A proline in a loop, flanked by acidic residues, was the most distinctive feature of the binding site on this target, an ArsR-family DNA-binding transcriptional regulator from Micrococcales. The binder was an antibody Fv.

Target sequence: MIWSQSGKTREIDLQVRTLAHPGRSELRLDAVLSALSDPVRRQIVSQLADVPGEQACSAFQLPVSKSTSTHHFRVLREAGVIEQHYRGTAILNSLRAADLEAQFPGLLRAVLQAAIKEASATATAARPQAGQLNAEV

Starting binder: VH: QVQLVQSGAEVKKPGSSVKVSCKASGGFSDFVIISWVRQAPGQGLEWMGGIGLLLDKPNYAQKFQGRVTITADESTSTAYMELSSLRSEDTAVYYCARHEYGSIESVWFNIWGQGTMVTVSS VL: DIQMTQSPSTLSASVGDRVTITCRASQSVLISLAWYQQKPGKAPKLLIYKASKLASGVPSRFSGSGSGTEFTLTISSLQPDDFATYYCQQDNRFPLTFGGGTKVEIK

Folding the sequences together gives this model.
Amino acid sequence: MIWSQSGKTREIDLQVRTLAHPGRSELRLDAVLSALSDPVRRQIVSQLADVPGEQACSAFQLPVSKSTSTHHFRVLREAGVIEQHYRGTAILNSLRAADLEAQFPGLLRAVLQAAIKEASATATAARPQAGQLNAEV
Amino acid sequence: QVQLVQSGAEVKKPGSSVKVSCKASGGFSDFVIISWVRQAPGQGLEWMGGIGLLLDKPNYAQKFQGRVTITADESTSTAYMELSSLRSEDTAVYYCARHEYGSIESVWFNIWGQGTMVTVSS
Amino acid sequence: DIQMTQSPSTLSASVGDRVTITCRASQSVLISLAWYQQKPGKAPKLLIYKASKLASGVPSRFSGSGSGTEFTLTISSLQPDDFATYYCQQDNRFPLTFGGGTKVEIK
């Protein structure tokens, strides 16, 4: 069953250039927790949680190399935390928040809120004067 | 089958406040962003603000910053918009709308409430 | 803020006409662009999302195209039910913004 074999080039480029994603019912808690255990991946997810639309990979300023960034996006995609798709040569990313909420109610929110609290505590410890920005909600 | 049902029409005096509710049938588990959009008579659509349900983080259009407060109560599946210091130019139909992202397996759709007429007059 | 400029503001057309409405964003919104139809006294109805994807239950005579800053909504053969006002909206980033609207009137 070879869906990528021959066809109209125009239609193949629009329909076949997809990336593999687990379906909603295929999401695994182990994979999601592992994907969210890395601070760079939580930075990606937090940035996606702050916007309604999709973001190109180039919209992220991450503290790692480009090859390492690509790995992080792949881990998030394969775990089902983000959706990726091609638009021309760019890869657009969006958060699979509805799928995660359906399978693991409250998980993504709890992880991101904890990450915000941890980052606030670290910023306060790094500044002699207490940092004021605590995104508590 | 998700519906947004808004509270009823209101008549208000200048300087007062109004709080419009928006209840989601079927709950908020699939809602990520609830927006409030108003439309004055004969005018276009104007986004006032919205709340991202994941982090309970409101965002406001600059025009309404300081006068609008948007909240959500997940236990009752209800979002609220409160507009203070009302003026006659705030007379409009106020809509809530759902902005969905984050589902790979379902078709994106945008669902609107029926609208709430708010009339501000002396 | 991303400003959305719609043109024309008013368009007169006959049943059967091909109608094209344009929307320009002041900065790139990628494909995060929706089109709505609104009739008097009714809430807006989603027609197109992600620039080109047809919402459920929307007739195939409606189509959307574009990316970045330039977008079009096309009605291939205008029907009596299509006389309405049309709005574009970007949902790439807050604040969300609408175009000024295009009223499609009977000629």
């Amino acid at each position: 069953m070879i869906w990528s074999q021959s066809g109209k080039t125009r239609e193949i480029d629009l329909q076949v250039r997809t990336l593999a994603h687990p379906g909603r019912s295929e999401l695994r808690l182990d994979a999601v927790l592992s994907a969210l255990s890395d601070p760079v991946r939580r930075q990606i997810v937090s940035q996606l949680a702050d916007v309604p639309g999709e973001q190109a990979c180039s919209a992220f300023q991450l503290p790692v190399s480009k090859s390492t960034s690509t790995h992080h996006f792949r881990v998030l995609r394969e775990a089902g935390v983000i959706e990726q798709h091609y638009r021309g040569t760019a890869i657009l990313n969006s958060l699979r928040a509805a799928d995660l909420e359906a399978q693991f109610p409250g998980l993504l929110r709890a992880v991101l809120q904890a990450a915000i609290k941890e980052a606030s505590a670290t910023a306060t410890a790094a500044r002699p004067q207490a940092g004021q920005l605590n995104a508590e909600v | 089958q998700v519906q947004l049902v808004q509270s009823g029409a209101e008549v208000k005096k200048p300087g007062s406040s109004v709080k419009v509710s928006c209840k989601a049938s079927g709950g908020f588990s699939d809602f990520v962003i609830i927006s409030w959009v108003r439309q004055a008579p004969g005018q276009g659509l104007e986004w006032m603000g919205g709340i991202g349900l994941l982090l309970d983080k409101p965002n406001y259009a600059q025009k309404f910053q300081g006068r609008v407060t948007i909240t959500a109560d997940e236990s009752t599946s209800t979002a609220y918009m409160e507009l203070s210091s009302l003026r006659s130019e705030d007379t409009a139909v106020y809509y809530c709308a759902r902005h969905e992202y984050g589902s790979i397996e379902s078709v994106w759709f945008n669902i609107w409430g029926q609208g709430t007429m708010v009339t501000v007059s002396s | 803020d991303i400003q959305m400029t719609q043109s024309p503001s008013t368009l007169s057309a006959s049943v059967g006409d091909r109608v094209t409405i344009t929307c320009r964003a002041s900065q790139s919104v990628l494909i995060s662009l929706a089109w709505y139809q609104q009739k008097p006294g009714k809430a807006p109805k989603l027609l197109i999302y992600k620039a080109s994807k047809l919402a459920s239950g929307v007739p195939s005579r409606f189509s959307g195209s574009g990316s970045g800053t330039e977008f079009t909504l096309t009605i291939s053969s205008l029907q009596p039910d299509d006389f309405a006002t049309y709005y574009c909206q970007q949902d790439n980033r807050f604040p969300l913004t609408f175009g000024g609207g295009t009223k499609v009137e009977i000629k």

All structures and binding changes described here were computed predictions, and none was measured. Binder residues are labelled HC (heavy chain) or LC (light chain) and numbered sequentially along each chain; unlabelled residues belong to the target.

In the starting design, which served as the first running best, the proline, Pro52, lay against HC CDR1 and LC CDR3. HC CDR2 rested on a helix bearing Leu108, Arg109, Leu112 and Ile116.

## Design 1: HC 103 and LC 96

The first design changed HC Ser103 to Asn and LC Leu96 to Ile, both in CDR3 loops. The serine had hydrogen-bonded to Arg24 and Asp99, and the leucine had packed against Pro52. The pair was predicted to be affinity-neutral. The asparagine only grazed Glu83 and Leu95, and the isoleucine only grazed Pro52. A new salt bridge between HC Asp30 and Arg109 may have offset the losses.

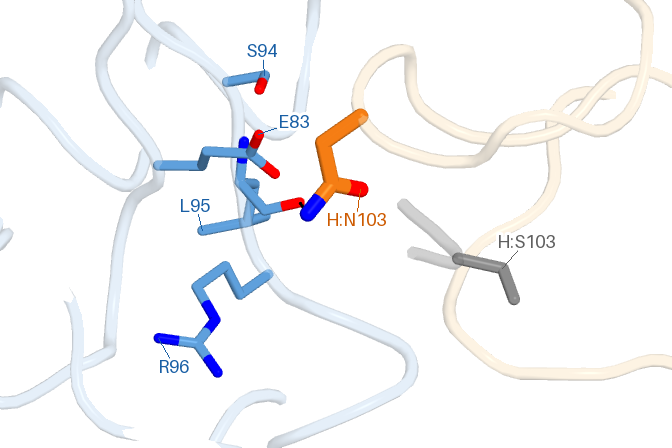
HC Ser103 to Asn near Glu83, Leu95 and Arg96, with the old binder laid onto the new pose (old side chain gray, new one orange, target residues blue). The close-ups each come from a single predicted structure, whose polar contacts are dashed; the text counts only contacts that most of the models share.

## Design 2: LC 32 and 94

LC Ser32 to Asn, in CDR1, accompanied LC Phe94 to Trp, in CDR3. The serine had scarcely reached Gly53 and Glu54, while the phenylalanine had lain against Pro52. Together they strengthened predicted binding, and this design became the running best. The asparagine packed against Gly53 and Glu54 and hydrogen-bonded to the Glu54 backbone. The tryptophan retained Pro52 and bonded to the Asp50 backbone, as its ring NH allows and phenylalanine cannot. Either bond could have helped secure the loop.

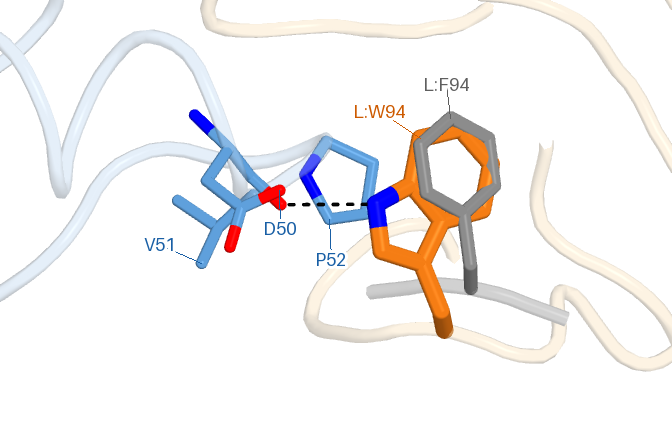
LC Phe94 to Trp beside Asp50, Val51 and Pro52.

## Design 3: HC 105

HC Glu105 to Tyr altered a CDR3 residue that had no stable contact in the running best. With this replacement, binding was expected to stay flat. The tyrosine found no partner either, which probably explained why exchanging a charge for a ring mattered so little.

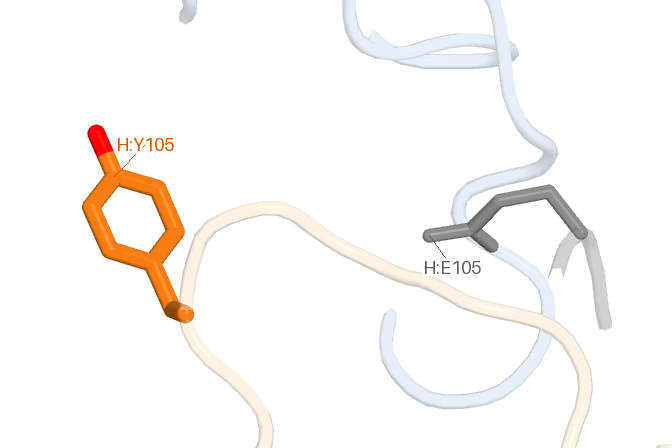
HC Glu105 to Tyr, with the old binder laid onto the new pose and no target residue near enough to draw.

## Design 4: HC 57 and LC 91

HC Lys57 to Tyr, in CDR2, was combined with LC Asp91 to Lys. The original lysine had formed a salt bridge with Asp50; the aspartate had packed on Pro52 and shared a backbone hydrogen bond with Gly53. Compared with the running best, modelled binding was judged worse. The tyrosine hardly reached Asp50, and the new lysine kept the backbone bond but not the proline contact. Either loss could have been responsible.

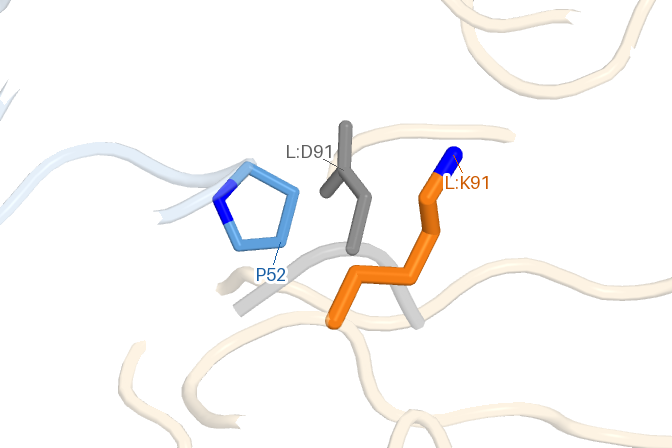
LC Asp91 to Lys beside Pro52.

## Design 5: HC 53, 54 and 104

This design changed HC Leu53 to Met, HC Leu54 to Asn and HC Ile104 to Val. HC Leu54 had covered Leu108, Arg109 and Leu112, whereas HC Leu53 had only brushed Arg109 and HC Ile104 had no lasting contact. The combination was predicted to be strongly affinity-reducing. The pose shifted, leaving the methionine and asparagine only marginally engaged, although the valine reached Glu83, Arg96 and Asp99. Placing a polar amide on a hydrophobic patch was a plausible cause, but it was not tested alone.

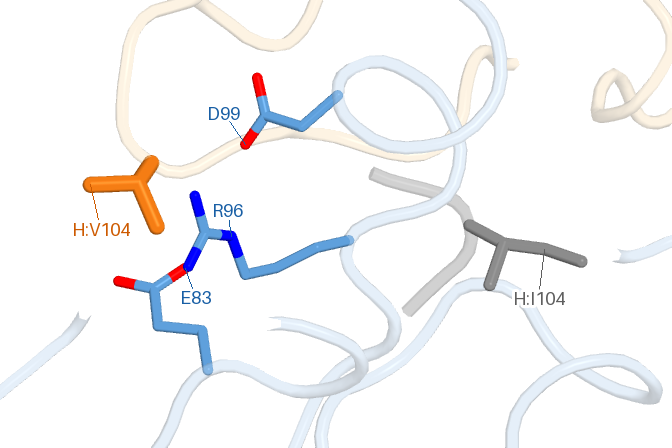
HC Ile104 to Val near Glu83, Arg96 and Asp99, with the old binder laid onto the new pose.

## Design 6: LC 96

LC Leu96 to Ser replaced one of the side chains lying against Pro52. It greatly weakened predicted binding. The serine made no persistent contact, and the nearby backbone bonds from LC Asp91 to Gly53 and LC Asn92 to Gln55 disappeared. Since isoleucine had been tolerated with little proline contact, nonpolar bulk here probably also supported the shape of CDR3.

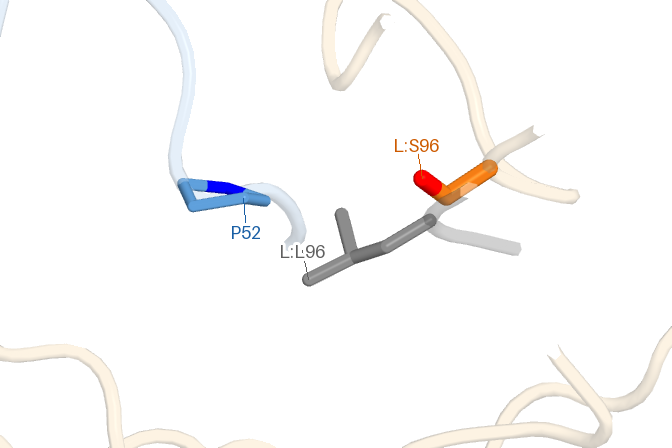
LC Leu96 to Ser beside Pro52.

## Design 7: HC 105 and 106, LC 94

HC Glu105 to Leu and HC Ser106 to Phe were joined by LC Trp94 to Ile. Neither HC residue had held the target, but the tryptophan had engaged Pro52 and the Asp50 backbone. With these replacements, binding was expected to fall sharply. No reliable pose emerged, so new contacts could not be assigned. Loss of the aromatic ring and crowding by the phenylalanine were both possible explanations.

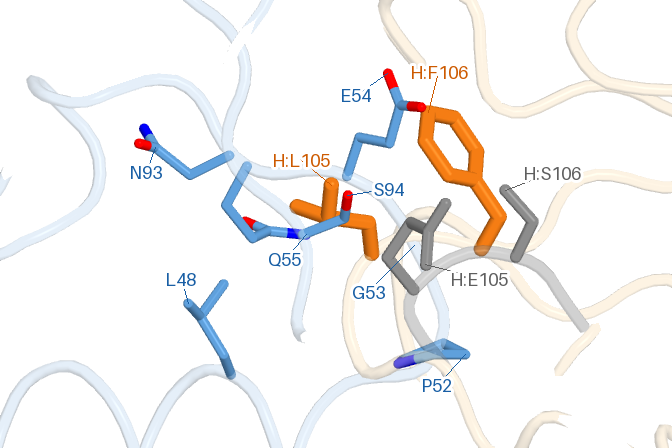
HC Glu105 to Leu and HC Ser106 to Phe, laid onto the earlier pose near Leu48, Pro52, Gly53 and Glu54.

## Design 8: HC 55 and LC 32

HC Leu55 to Arg was paired with the reversion of LC Asn32 to Ser. The leucine had nestled among Ala49, Asp50, Leu112 and Ile116, and the asparagine had held Gly53 and Glu54. The computed binding was poorer than that of the running best. The arginine kept Ile116 and formed a salt bridge with Asp50, but HC Lys57 lost its own. Hydrophobic packing had thus apparently been spent on a mere exchange of charge partners, while the serine also gave up the Glu54 backbone bond.

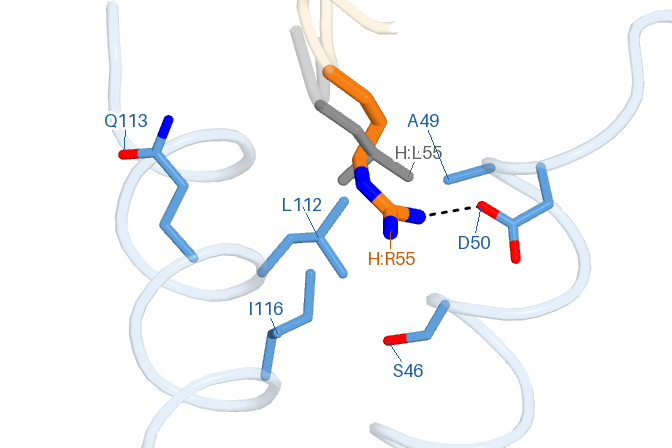
HC Leu55 to Arg among Ala49, Asp50, Leu112 and Ile116.

## Design 9: LC 96

LC Leu96 to Tyr put an aromatic ring where the leucine had met Pro52. The replacement was predicted to be affinity-reducing. The tyrosine still packed against the proline, but LC Asn92 lost its backbone bond to Gln55. The larger ring may have disturbed CDR3, suggesting that this position called for a medium-sized aliphatic side chain.

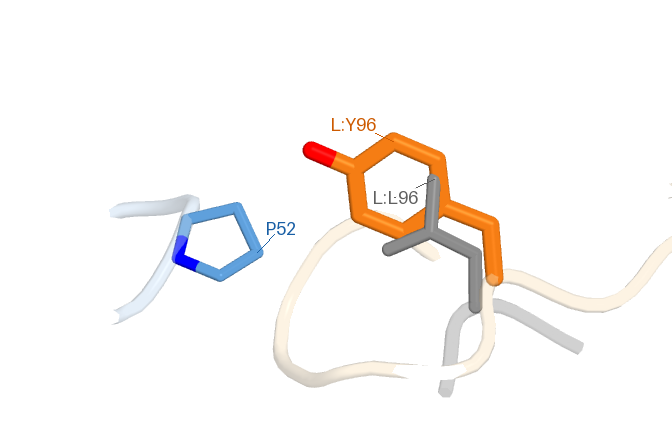
LC Leu96 to Tyr beside Pro52.

## Design 10: HC 56, LC 93 and 96

This design changed HC Asp56 to Pro, LC Arg93 to Lys and LC Leu96 to Pro. The aspartate had skimmed Arg109 and Gln113; the arginine had touched Pro52 lightly, and the leucine firmly. The set markedly weakened predicted binding. The complex could not be modelled with confidence. Proline restricts the backbone and removes its NH, so either new proline might have distorted a binding loop.

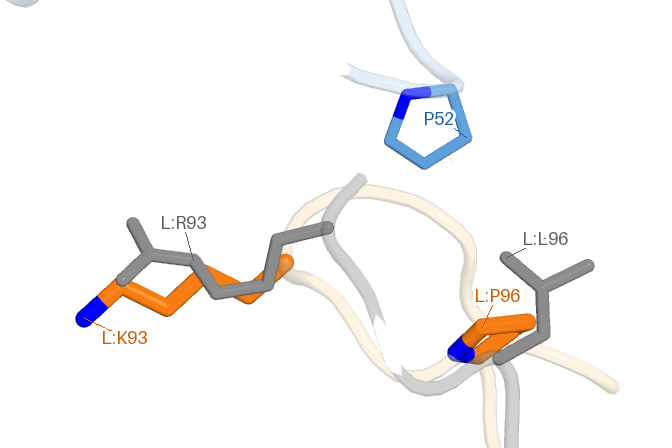
LC Arg93 to Lys and LC Leu96 to Pro, laid onto the earlier pose near Pro52.

## Design 11: HC 55, LC 52 and 91

HC Leu55 to Ile came with LC Ser52 to Thr and LC Asp91 to Tyr. The leucine had contacted Ala49, Asp50, Leu112 and Ile116, the serine had grazed Arg87, and the aspartate had met Pro52 and Gly53. Binding was expected to rise, and all three replacements entered the running best. The isoleucine preserved the leucine's contacts, and the threonine made no steady ones. The tyrosine kept the backbone bond and packed on both Pro52 and Gly53. An uncharged ring plausibly suited this acidic loop, although its contribution was not isolated.

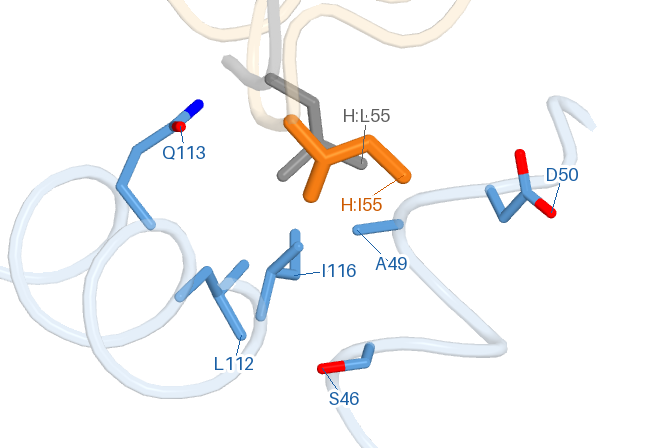
HC Leu55 to Ile among Ala49, Asp50, Leu112 and Ile116.

## Design 12: HC 30

HC Asp30 to Ser altered a CDR1 residue that had rested on Arg109, close to the similarly charged Glu101. Its modelled binding was judged better, making it the running best. The serine retained Arg109 and hydrogen-bonded to Glu101. The gain most likely came from turning a repulsion between carboxylates into a favorable polar contact.

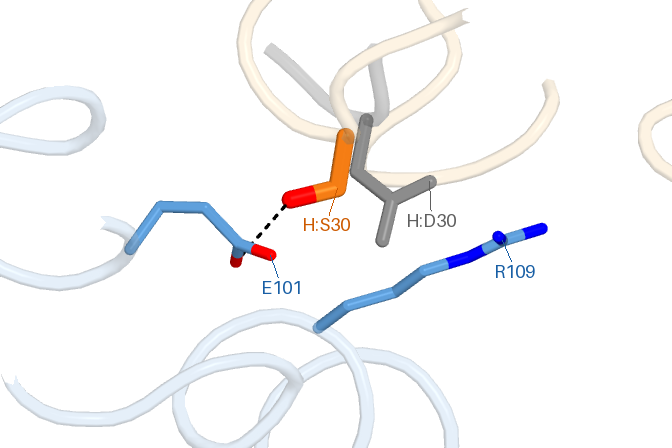
HC Asp30 to Ser beside Glu101 and Arg109.

## Design 13: HC 31 and 104

HC Phe31 to Tyr was combined with HC Ile104 to Arg. The phenylalanine had lain across Ala97, Ala98 and Glu101, and the isoleucine now rested against Glu83. The predicted effect on affinity was neutral. Both new residues kept the same partners, and the arginine formed no salt bridge with Glu83, so the added polar groups seemed to contribute little.

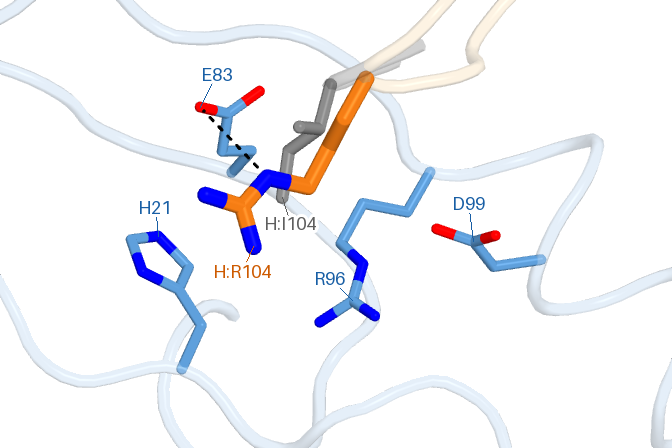
HC Ile104 to Arg near His21, Glu83, Arg96 and Asp99.

## Design 14: HC 53 to 55

Within CDR2, this design changed HC Leu53 to Ile, HC Leu54 to Ile and HC Ile55 to Arg. The first had made a backbone bond to Arg109, and the other two had together covered Ala49, Asp50, Leu108, Arg109, Leu112 and Ile116. The replacements weakened computed binding. HC Ile53 disengaged, HC Ile54 retained only Leu112, and the arginine bridged to Asp50 but left Ala49 and Leu112. HC Ser30 also lost its bond to Glu101. As in design 8, a salt bridge apparently failed to compensate for the contacts lost.

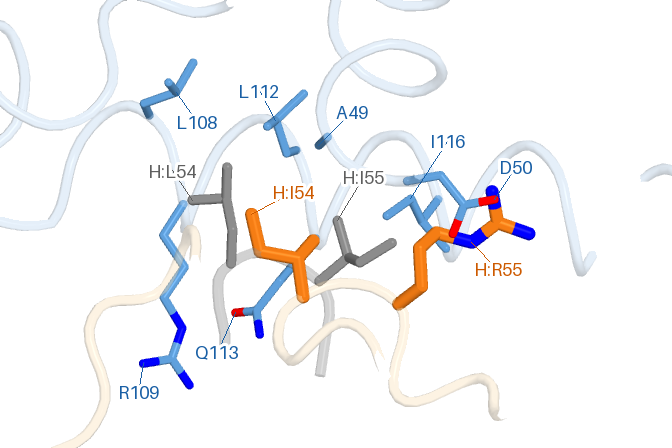
HC Leu54 to Ile and HC Ile55 to Arg near Ala49, Asp50, Leu108, Arg109, Leu112 and Ile116.

## Design 15: LC 30 and 92

LC Leu30 to Ile accompanied LC Asn92 to Gly. The leucine had loosely bordered Glu54, Gln55, Ala56 and Leu92, and the asparagine had bonded to Gln55 through its backbone. Binding was expected to remain level. The isoleucine packed against Leu92, and the glycine preserved the Gln55 bond, which evidently needed no side chain.

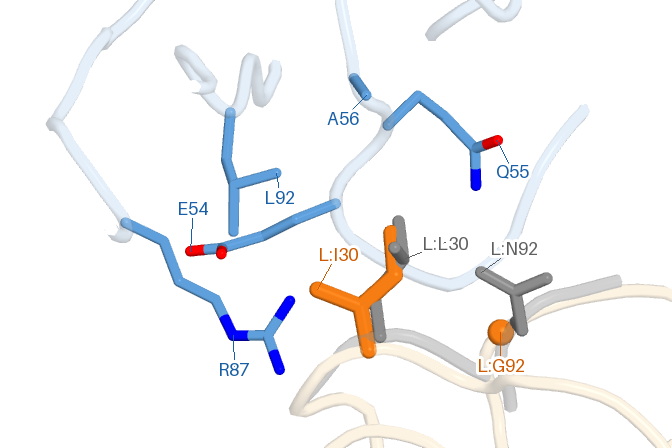
LC Leu30 to Ile and LC Asn92 to Gly near Glu54, Gln55, Ala56 and Leu92.

## Design 16: LC 93 and 94

LC Arg93 to Ile was paired with LC Trp94 to Tyr. The arginine had no stable partner, while the tryptophan had held Pro52 and the Asp50 backbone. Predicted binding was judged equivalent to that of the running best. The isoleucine remained unengaged. The tyrosine kept the hydrogen bond and packed on Asp50 and Val51 instead, suggesting that either aromatic donor could serve.

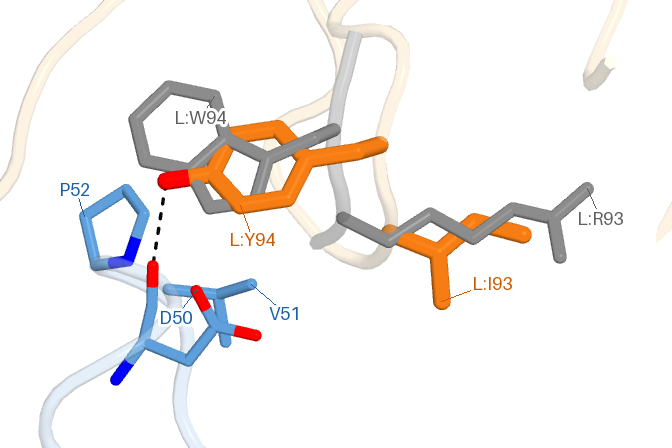
LC Trp94 to Tyr and LC Arg93 to Ile near Asp50, Val51 and Pro52.

## Design 17: HC 30 and 104

HC Ser30 to Glu was combined with HC Ile104 to Phe. The serine had engaged Glu101 and Arg109, and the isoleucine Glu83. The pair was predicted to be affinity-reducing. The phenylalanine spread across His21, Glu83 and Arg96, but the glutamate lost both of the serine's partners, and a bond between LC Ser67 and Arg87 disappeared. Restoring an acid near Glu101 was a likely cause, in keeping with design 12, though the phenylalanine could not be excluded.

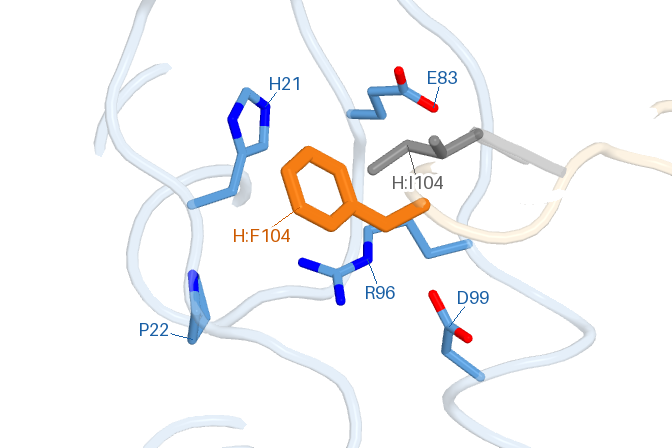
HC Ile104 to Phe near His21, Glu83, Arg96 and Asp99.

## What the target favored

The best design overall was design 12, which carried HC Ser30, HC Ile55, LC Asn32, LC Thr52, LC Tyr91 and LC Trp94. Its interface was modelled with confidence, and its predicted binding far exceeded that of the starting design.

Final binder: VH: QVQLVQSGAEVKKPGSSVKVSCKASGGFSSFVIISWVRQAPGQGLEWMGGIGLLIDKPNYAQKFQGRVTITADESTSTAYMELSSLRSEDTAVYYCARHEYGSIESVWFNIWGQGTMVTVSS VL: DIQMTQSPSTLSASVGDRVTITCRASQSVLINLAWYQQKPGKAPKLLIYKATKLASGVPSRFSGSGSGTEFTLTISSLQPDDFATYYCQQYNRWPLTFGGGTKVEIK

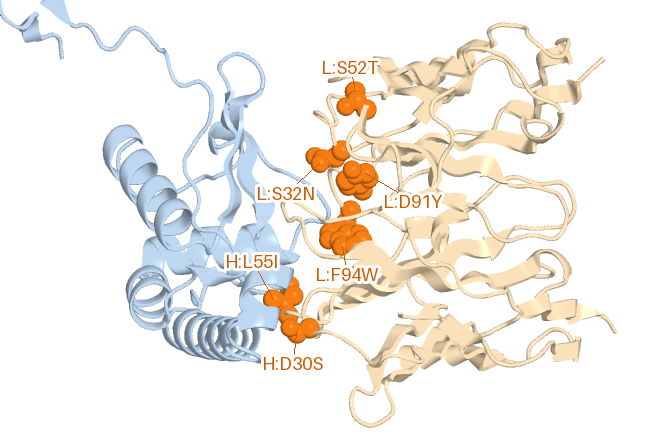
The whole final complex, with the target pale blue, the binder pale orange and side chains that differ from the start shown as orange spheres.

Around Pro52, the predictions favored nonpolar enclosure together with hydrogen bonds to the loop's backbone. The best arrangement used an aromatic ring at LC 91, Trp or Tyr at LC 94, Asn at LC 32 and a medium-sized aliphatic residue at LC 96. HC Lys57 and LC Lys50 complemented the flanking Asp50 and Glu54.

On the helices, the predictions favored Leu at HC 54 and Leu or Ile at HC 55, covering Ala49, Leu108, Leu112 and Ile116. An aromatic residue at HC 31 lay over Ala97 and Ala98, and a small neutral donor at HC 30 suited Glu101. HC 105, LC 92 and LC 93 appeared more permissive.

The clearest replacements to avoid were Ser or Tyr at LC 96, along with an acid at HC 30. On the weaker evidence of combined replacements, the predictions also disfavored polar or charged residues at HC 54 and 55, loss of HC Lys57, loss of the ring at LC 94, and proline at HC 56 or LC 96.